Mutations in a minibinder for PM0493

The starting design was a largely helical, 94-residue minibinder modelled against the UPF0275 protein PM0493 from Pasteurella multocida. All structures and changes in binding described here were computed, and none was checked by measurement.

Target sequence: MKLVFSHVYDKSGNYIFPYCSPEESTIDYDSEEYVSRYITFHPNDVLEELYDESITNRFIGVDEIEALIDYENVKIGHWLYEEGCELEDYDPEETTYVVISRKELIYLLEKWDEFLAKPIIDPHYQEIIDTKEAYL

Starting binder sequence: NNKQYRRIVIILLSFLFKKAKKKGKKNSENLKILRKLIKQVETGKLDVKKAKKDAKDIMDDIGFDDDDDDDFFFIDNGGFTKFLFDALDYLEKQ

Predicted structure:
Amino acid sequence: MKLVFSHVYDKSGNYIFPYCSPEESTIDYDSEEYVSRYITFHPNDVLEELYDESITNRFIGVDEIEALIDYENVKIGHWLYEEGCELEDYDPEETTYVVISRKELIYLLEKWDEFLAKPIIDPHYQEIIDTKEAYL
Amino acid sequence: NNKQYRRIVIILLSFLFKKAKKKGKKNSENLKILRKLIKQVETGKLDVKKAKKDAKDIMDDIGFDDDDDDDFFFIDNGGFTKFLFDALDYLEKQ
Repeated sequence: MKLVFSHVYDKSGNYIFPYCSPEESTIDYDSEEYVSRYITFHPNDVLEELYDESITNRFIGVDEIEALIDYENVKIGHWLYEEGCELEDYDPEETTYVVISRKELIYLLEKWDEFLAKPIIDPHYQEIIDTKEAYL
Repeated sequence: NNKQYRRIVIILLSFLFKKAKKKGKKNSENLKILRKLIKQVETGKLDVKKAKKDAKDIMDDIGFDDDDDDDFFFIDNGGFTKFLFDALDYLEKQ
């Protein structure tokens, strides 16, 4: 999948937030929408948990967009179930998520950290990240 | 461009969700309202007047103010509210 890293400004030119979005393709995949939201909002230090191969089943995001490590994959979406957890509000009929490989998510988060570390010289600067590059 | 504004509104509502959850108050109803608003934005079935009221009521209920440090580079909470409401107004005109 291809994602765009950019910066969002208000009408007056004030900086608001760094932003991950789907590339403007003719095909709208739920994967690009959910993954880009997670990249934008992910908690700090999730890479440490992703690097730890002994962690096979763990939430790495429980805000509005949820992310759950599932061995070599990550589920990103809503109403995810962690094994051994009891939730009063769990609704399996409302469960919706996409799957990205753990390796691809690590690559994206590393690229996001690199993007955030760059000084903003051009407010229109963007990066296009192809997750297939994780396997090169 | 309607997709771009929908995404921006979803991001701003997700910020509000994160702050509501971080405040530590038991407010599962507010979180459910916010998820419903986000779904309405995704499906284009949003009543903007009601959405502004619901978002404002939640901000008031959780004590949404500008004193928190967060992980995003955004202006104060007054600027957040203005940006959210301007984006909602744009969606209403579509």

The binder's first helix lay across target strand residues F17 and Y19 and helix residues R37 and F41, with acidic target residues at either end. Its second helix reached target R37 and E64. A binder loop carrying F72 to I75 ran beside target I16 and F17, and F83 in the fourth helix rested on target V8, D10 and I16. This design was the first baseline, the best design so far, on which each round's mutations were made. Mutations always refer to the binder.

Round 1 introduced I11S in the first helix and was predicted to impair binding severely. The isoleucine had packed against target F17, Y19 and F41, and with serine the model found no reliable pose. A small polar side chain probably could not fill this aromatic patch.

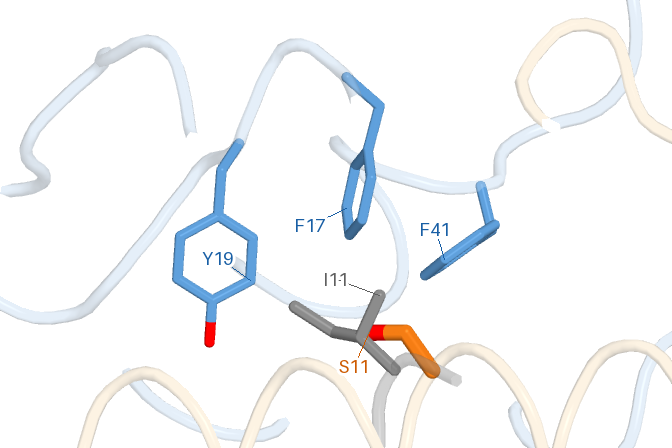
I11S beside target F17, Y19 and F41, with the old side chain in gray, the new one in orange and target residues in blue. The close-ups each come from a single predicted structure, whose polar contacts are dashed; some don't hold up in repeat predictions, and the text doesn't count them.

In round 2, I8D+F74L was predicted to impair binding greatly. Binder I8, in the first helix, had only grazed target Y19, while loop residue F74 shared a backbone hydrogen bond with target I16. The variant had no dependable placement. Either a charge near the aromatic patch or a disturbed loop could have been responsible.

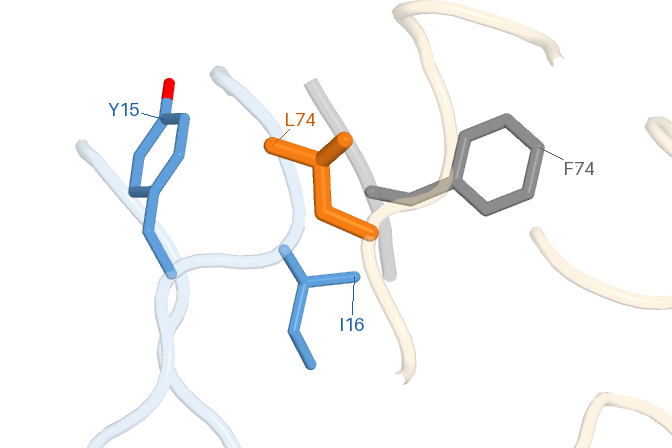
F74L with target Y15 and I16.

Round 3 tested I11T+F17Y, for which the prediction was a large loss of binding. Binder F17, further along the first helix, had lain against target D63 and E64, and the variant could not be placed with confidence. Threonine keeps isoleucine's branching but is smaller and polar, which may have suited the aromatic patch poorly, although the tyrosine's share is unknown.

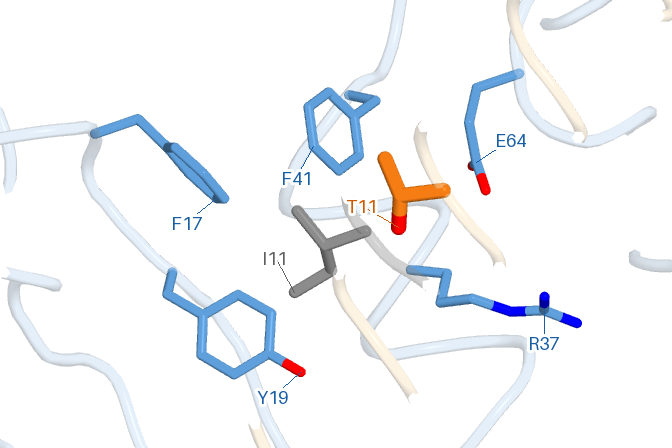
I11T with target F17, Y19, R37, F41 and E64.

The loop mutation F72I, in round 4, was predicted to impair binding. The phenylalanine had packed on target F17, T40 and F41, whereas isoleucine made no lasting contact. Binder F73 moved against target F41 and binder R7 against target Y19, without making up the loss. The ring's reach and flat face seemed to matter beyond hydrophobicity alone.

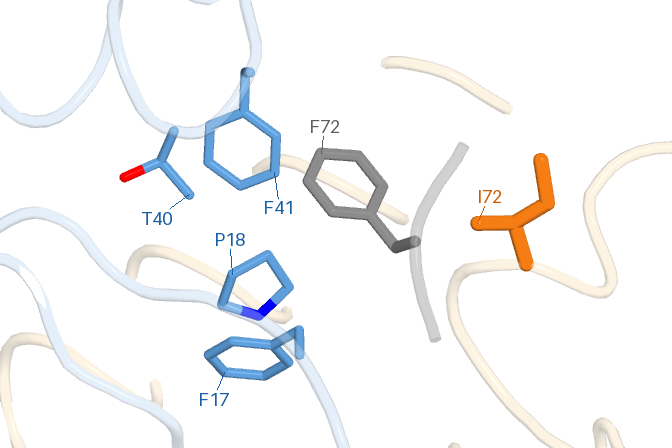
F72I with target F17, P18, T40 and F41.

Round 5 combined F17G+F73W and was predicted to weaken binding sharply, leaving no trustworthy pose. Glycine removed the ring that met target D63 and E64 and may have loosened the first helix. Tryptophan added bulk to the loop where binder F73 had just brushed target I16 and F17. The two effects were not separated.

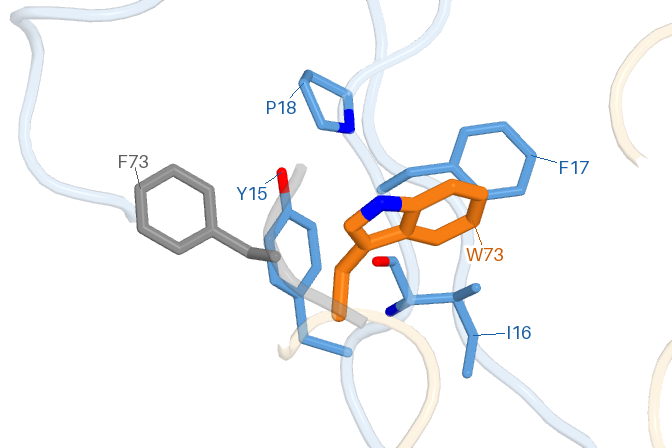
F73W, with the variant laid onto the earlier design's pose, near target Y15, I16, F17 and P18.

Round 6 introduced K39R in the second helix and was predicted to improve binding. The lysine had hardly reached target E94, but arginine packed against it and formed a salt bridge. Its longer side chain and broad charged group plausibly bridged the gap more easily. This variant became the baseline.

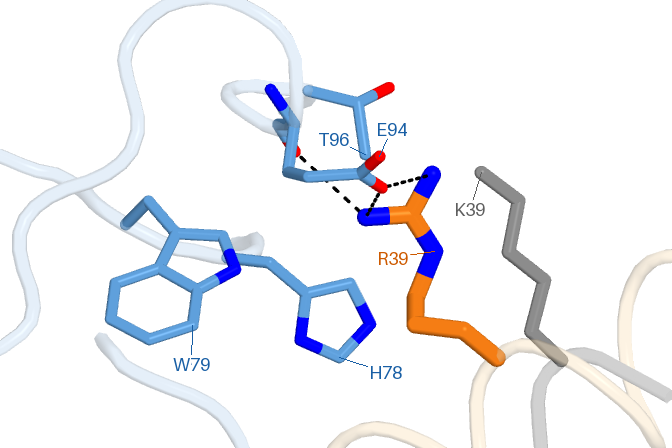
K39R with target H78, W79, E94 and T96.

For F15W+F73Y in round 7, predicted binding fell steeply. Binder F15, in the first helix, had packed on target F41, and binder F73 now lay on target I16 and F17. No convincing pose survived. Both replacements were aromatic but larger and more polar, so at least one site may have had little room to spare.

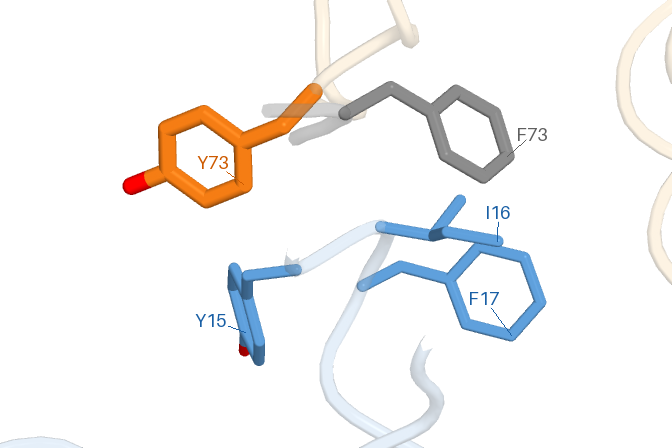
F73Y with target Y15, I16 and F17.

Round 8 made R35K in the second helix, which was predicted to impair binding. The arginine had made only glancing contact with target D63, E66, W79 and D89, while lysine formed a salt bridge with E66. Elsewhere, binder I11 traded target R37 for Y19, and binder F83 lost target V8 and D10. The new salt bridge apparently did not outweigh the wider rearrangement.

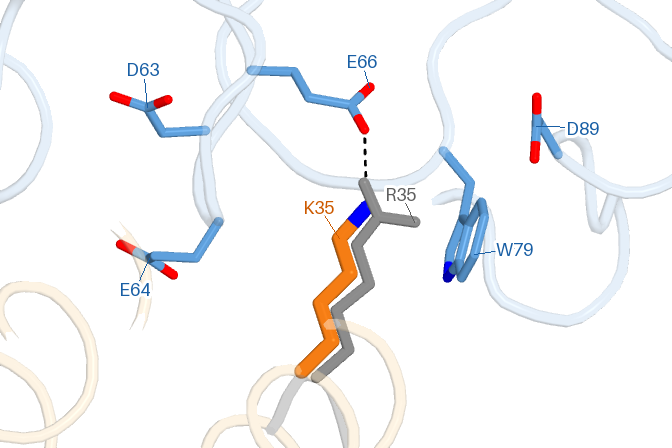
R35K with target D63, E64, E66, W79 and D89.

In round 9, F72Q+F74I was predicted to impair binding heavily. Binder F72 had rested on target T40 and F41, and binder F74 had packed on target Y15 while bonding through its backbone to target I16. With both loop rings gone, the pose was uncertain. This fitted round 4, though neither mutation could be blamed individually.

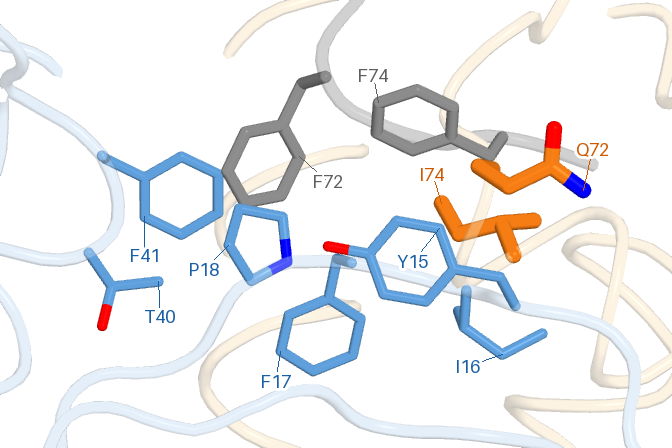
F72Q+F74I, with the variant laid onto the earlier design's pose, near target Y15, I16, F17, P18, T40 and F41.

Round 10 paired K21V+I75V and gave a large predicted drop in binding. Binder K21, in the first helix, had hydrogen bonded to the backbone of target V62, and loop residue I75 had packed on target I16. Neither valine held a contact, presumably being too short, and valine's side chain cannot donate a hydrogen bond. Binder F74 also slid from target Y15 to I16 and F17.

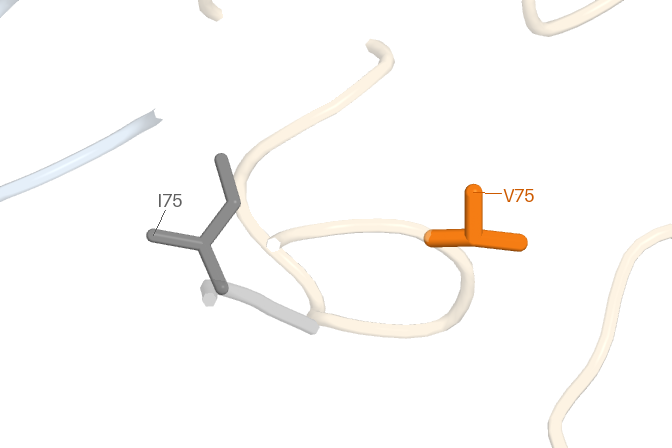
I75V, with the old binder laid onto the new pose and no target residue close enough to be drawn.

K18N+K32S, in round 11, was predicted to impair binding. In the first helix, N18 packed on target D63, which the lysine had only skimmed, and hydrogen bonded to the backbone of target E64. In the second, S32 lost the lysine's salt bridge with target D89, and the pose shifted. Removing positive charge opposite an acidic surface was a plausible cost.

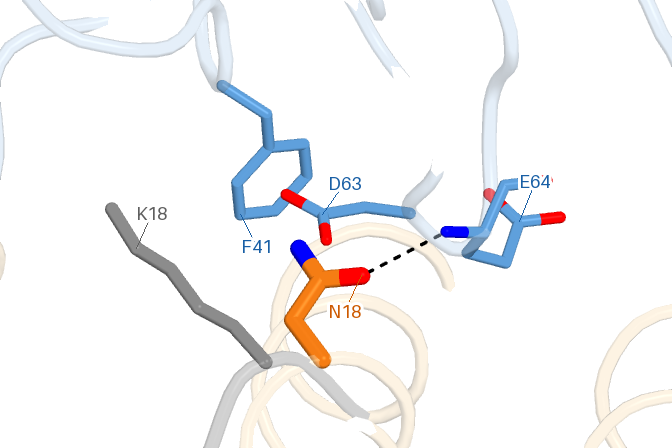
K18N with target F41, D63 and E64.

Round 12 brought Y5L+G79Q, in the first and fourth helices, and was predicted to improve binding. Neither position touched the target steadily before or after, so direct contacts did not explain the gain. Replacing glycine may have steadied the fourth helix. Binder I8, I11 and F73 gained packing on target V8, Y19 and P18 respectively, while other contacts lapsed, including binder F74's backbone bond. Both mutations entered the baseline.

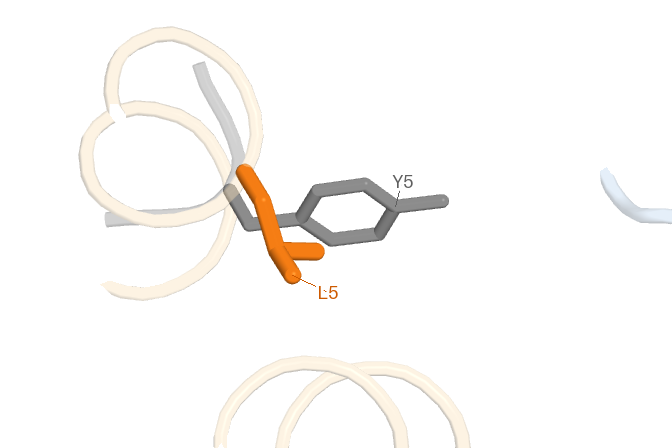
Y5L, with no target residue close enough to be drawn.

Round 13 tried I11L+F72D, and binding was predicted to suffer badly. Leucine retained the contacts with target F17, Y19 and F41 and added T40. Aspartate lost the ring's packing on target I16, F17 and F41, the pose moved, and binder I8 left target V8 and F17. A charge facing this hydrophobic surface was the likelier cause, but leucine was not tested alone.

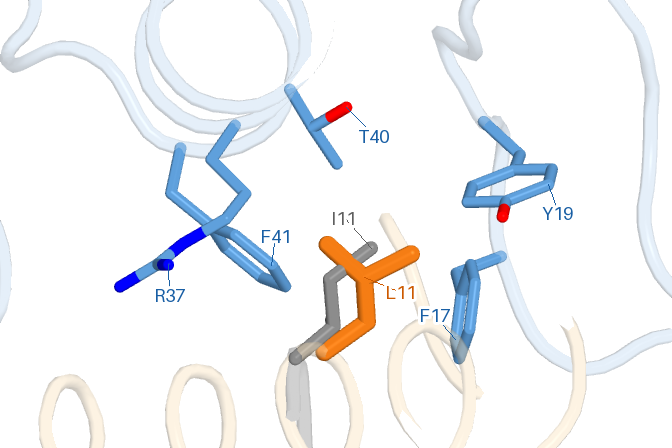
I11L with target F17, Y19, R37, T40 and F41.

With F83L in round 14, the model predicted impaired binding. The phenylalanine in the fourth helix had covered target D10 and I16, whereas leucine reached only I16. Binder I8 also lost target V8. The smaller side chain probably covered this edge of the site less well.

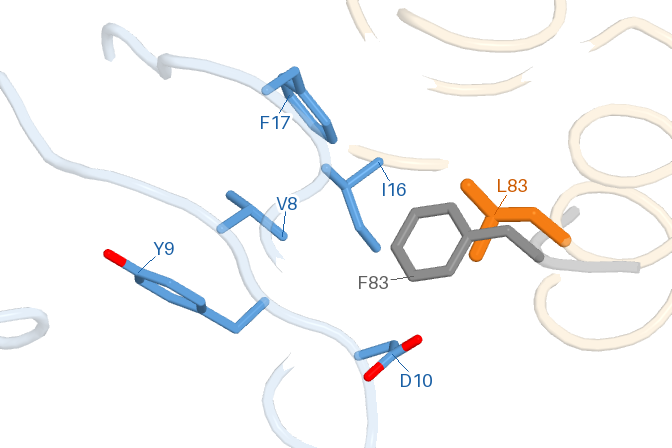
F83L with target V8, Y9, D10, I16 and F17.

Round 15 introduced R7G+K82R and was predicted to improve binding. In the first helix, glycine gave up packing on target P22 and E33 and a salt bridge with E33. In the fourth, binder K82 had sat near the like-charged target K11, while arginine made no persistent contact. Binder I11, F17 and K21 regained target R37, D63 and V62 respectively. Relieved repulsion or a better-seated first helix could explain the result, and the pair joined the baseline.

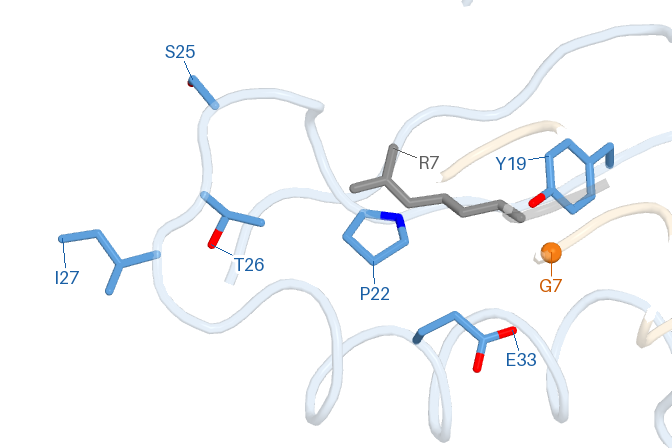
R7G with target Y19, P22, S25, T26, I27 and E33.

In round 16, F73I+D86Q was predicted to impair binding. Binder F73 had spanned target F17, P18 and T40, but isoleucine kept only F17, and neighbouring binder F72 lost target I16. In the fourth helix, glutamine removed a negative charge that had lain loosely beside target K11. Reduced packing, lost attraction or both may have contributed.

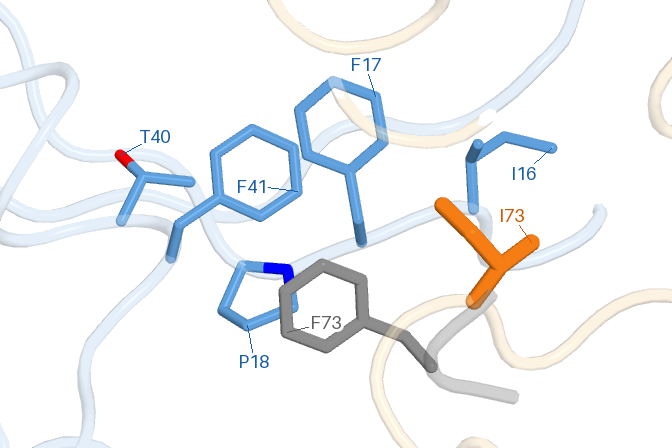
F73I with target I16, F17, P18, T40 and F41.

Round 17 made I11N, which was predicted to impair binding drastically. Isoleucine had packed on target F17, Y19, R37 and T40, while asparagine touched just F17 and F41. As with serine, a polar side chain seemed a poor match for the aromatic patch.

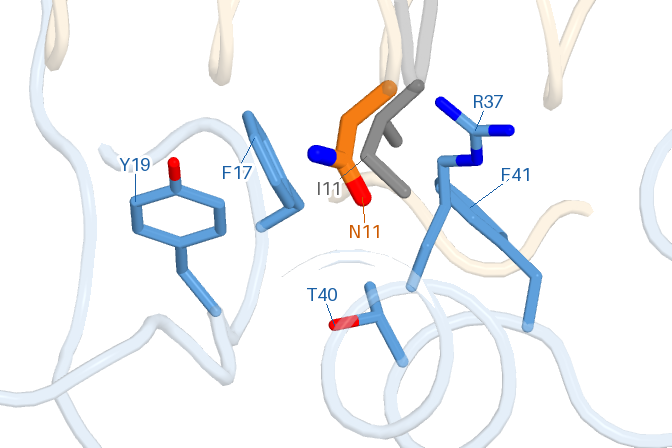
I11N with target F17, Y19, R37, T40 and F41.

N1S+Q4R, at the binder's N terminus, was predicted to improve binding in round 18. S1 hydrogen bonded to target E24, where asparagine had made no stable contact. Binder Q4 had bonded through its backbone to target Y19, whereas the longer R4 packed on Y19 and hydrogen bonded to target S6 and the backbone of H7. Binder K3 also reached the backbone of target E24. The pair appeared to fasten this end of the first helix, and both were kept.

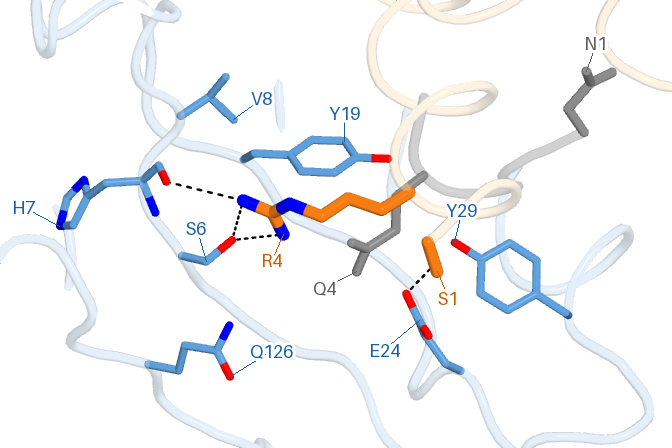
N1S+Q4R with target S6, H7, V8, Y19, E24, Y29 and Q126.

That variant was the best overall, carrying N1S+Q4R+Y5L+R7G+K39R+G79Q+K82R. It had a confidently modelled interface and was predicted to bind far better than the start, although the salt bridge from binder R39 to target E94 was no longer among its contacts.

Final binder sequence: SNKRLRGIVIILLSFLFKKAKKKGKKNSENLKILRKLIRQVETGKLDVKKAKKDAKDIMDDIGFDDDDDDDFFFIDNGQFTRFLFDALDYLEKQ

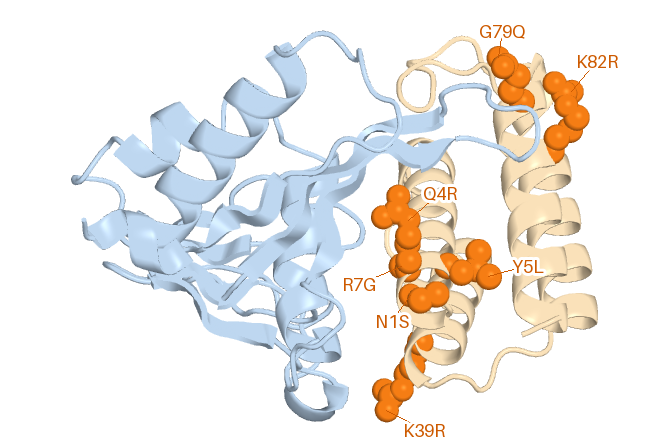
The final complex, with the target in pale blue, the binder in pale orange and side chains that differ from the start as orange spheres.

The predictions favored a hydrophobic centre, with isoleucine at binder position 11 against target F17, Y19 and F41, and phenylalanine at 72 and 83 against the surface around target I16. They also supported keeping binder I8, F15, F17, F73, F74 and I75, though these were changed only in pairs. At the rim they favored long, basic side chains: arginine at binder positions 35 and 39 and, on paired evidence, arginine at 4 beside target S6, H7 and Y19 and lysines toward target V62, D63 and D89. The changes to avoid were polar residues at binder position 11, smaller or charged replacements for the contacting phenylalanines, and probably bulkier rings at 15 or 73. A salt bridge alone was a poor guide, since predicted binding fell in round 8 as one formed and rose in round 15 as one was lost.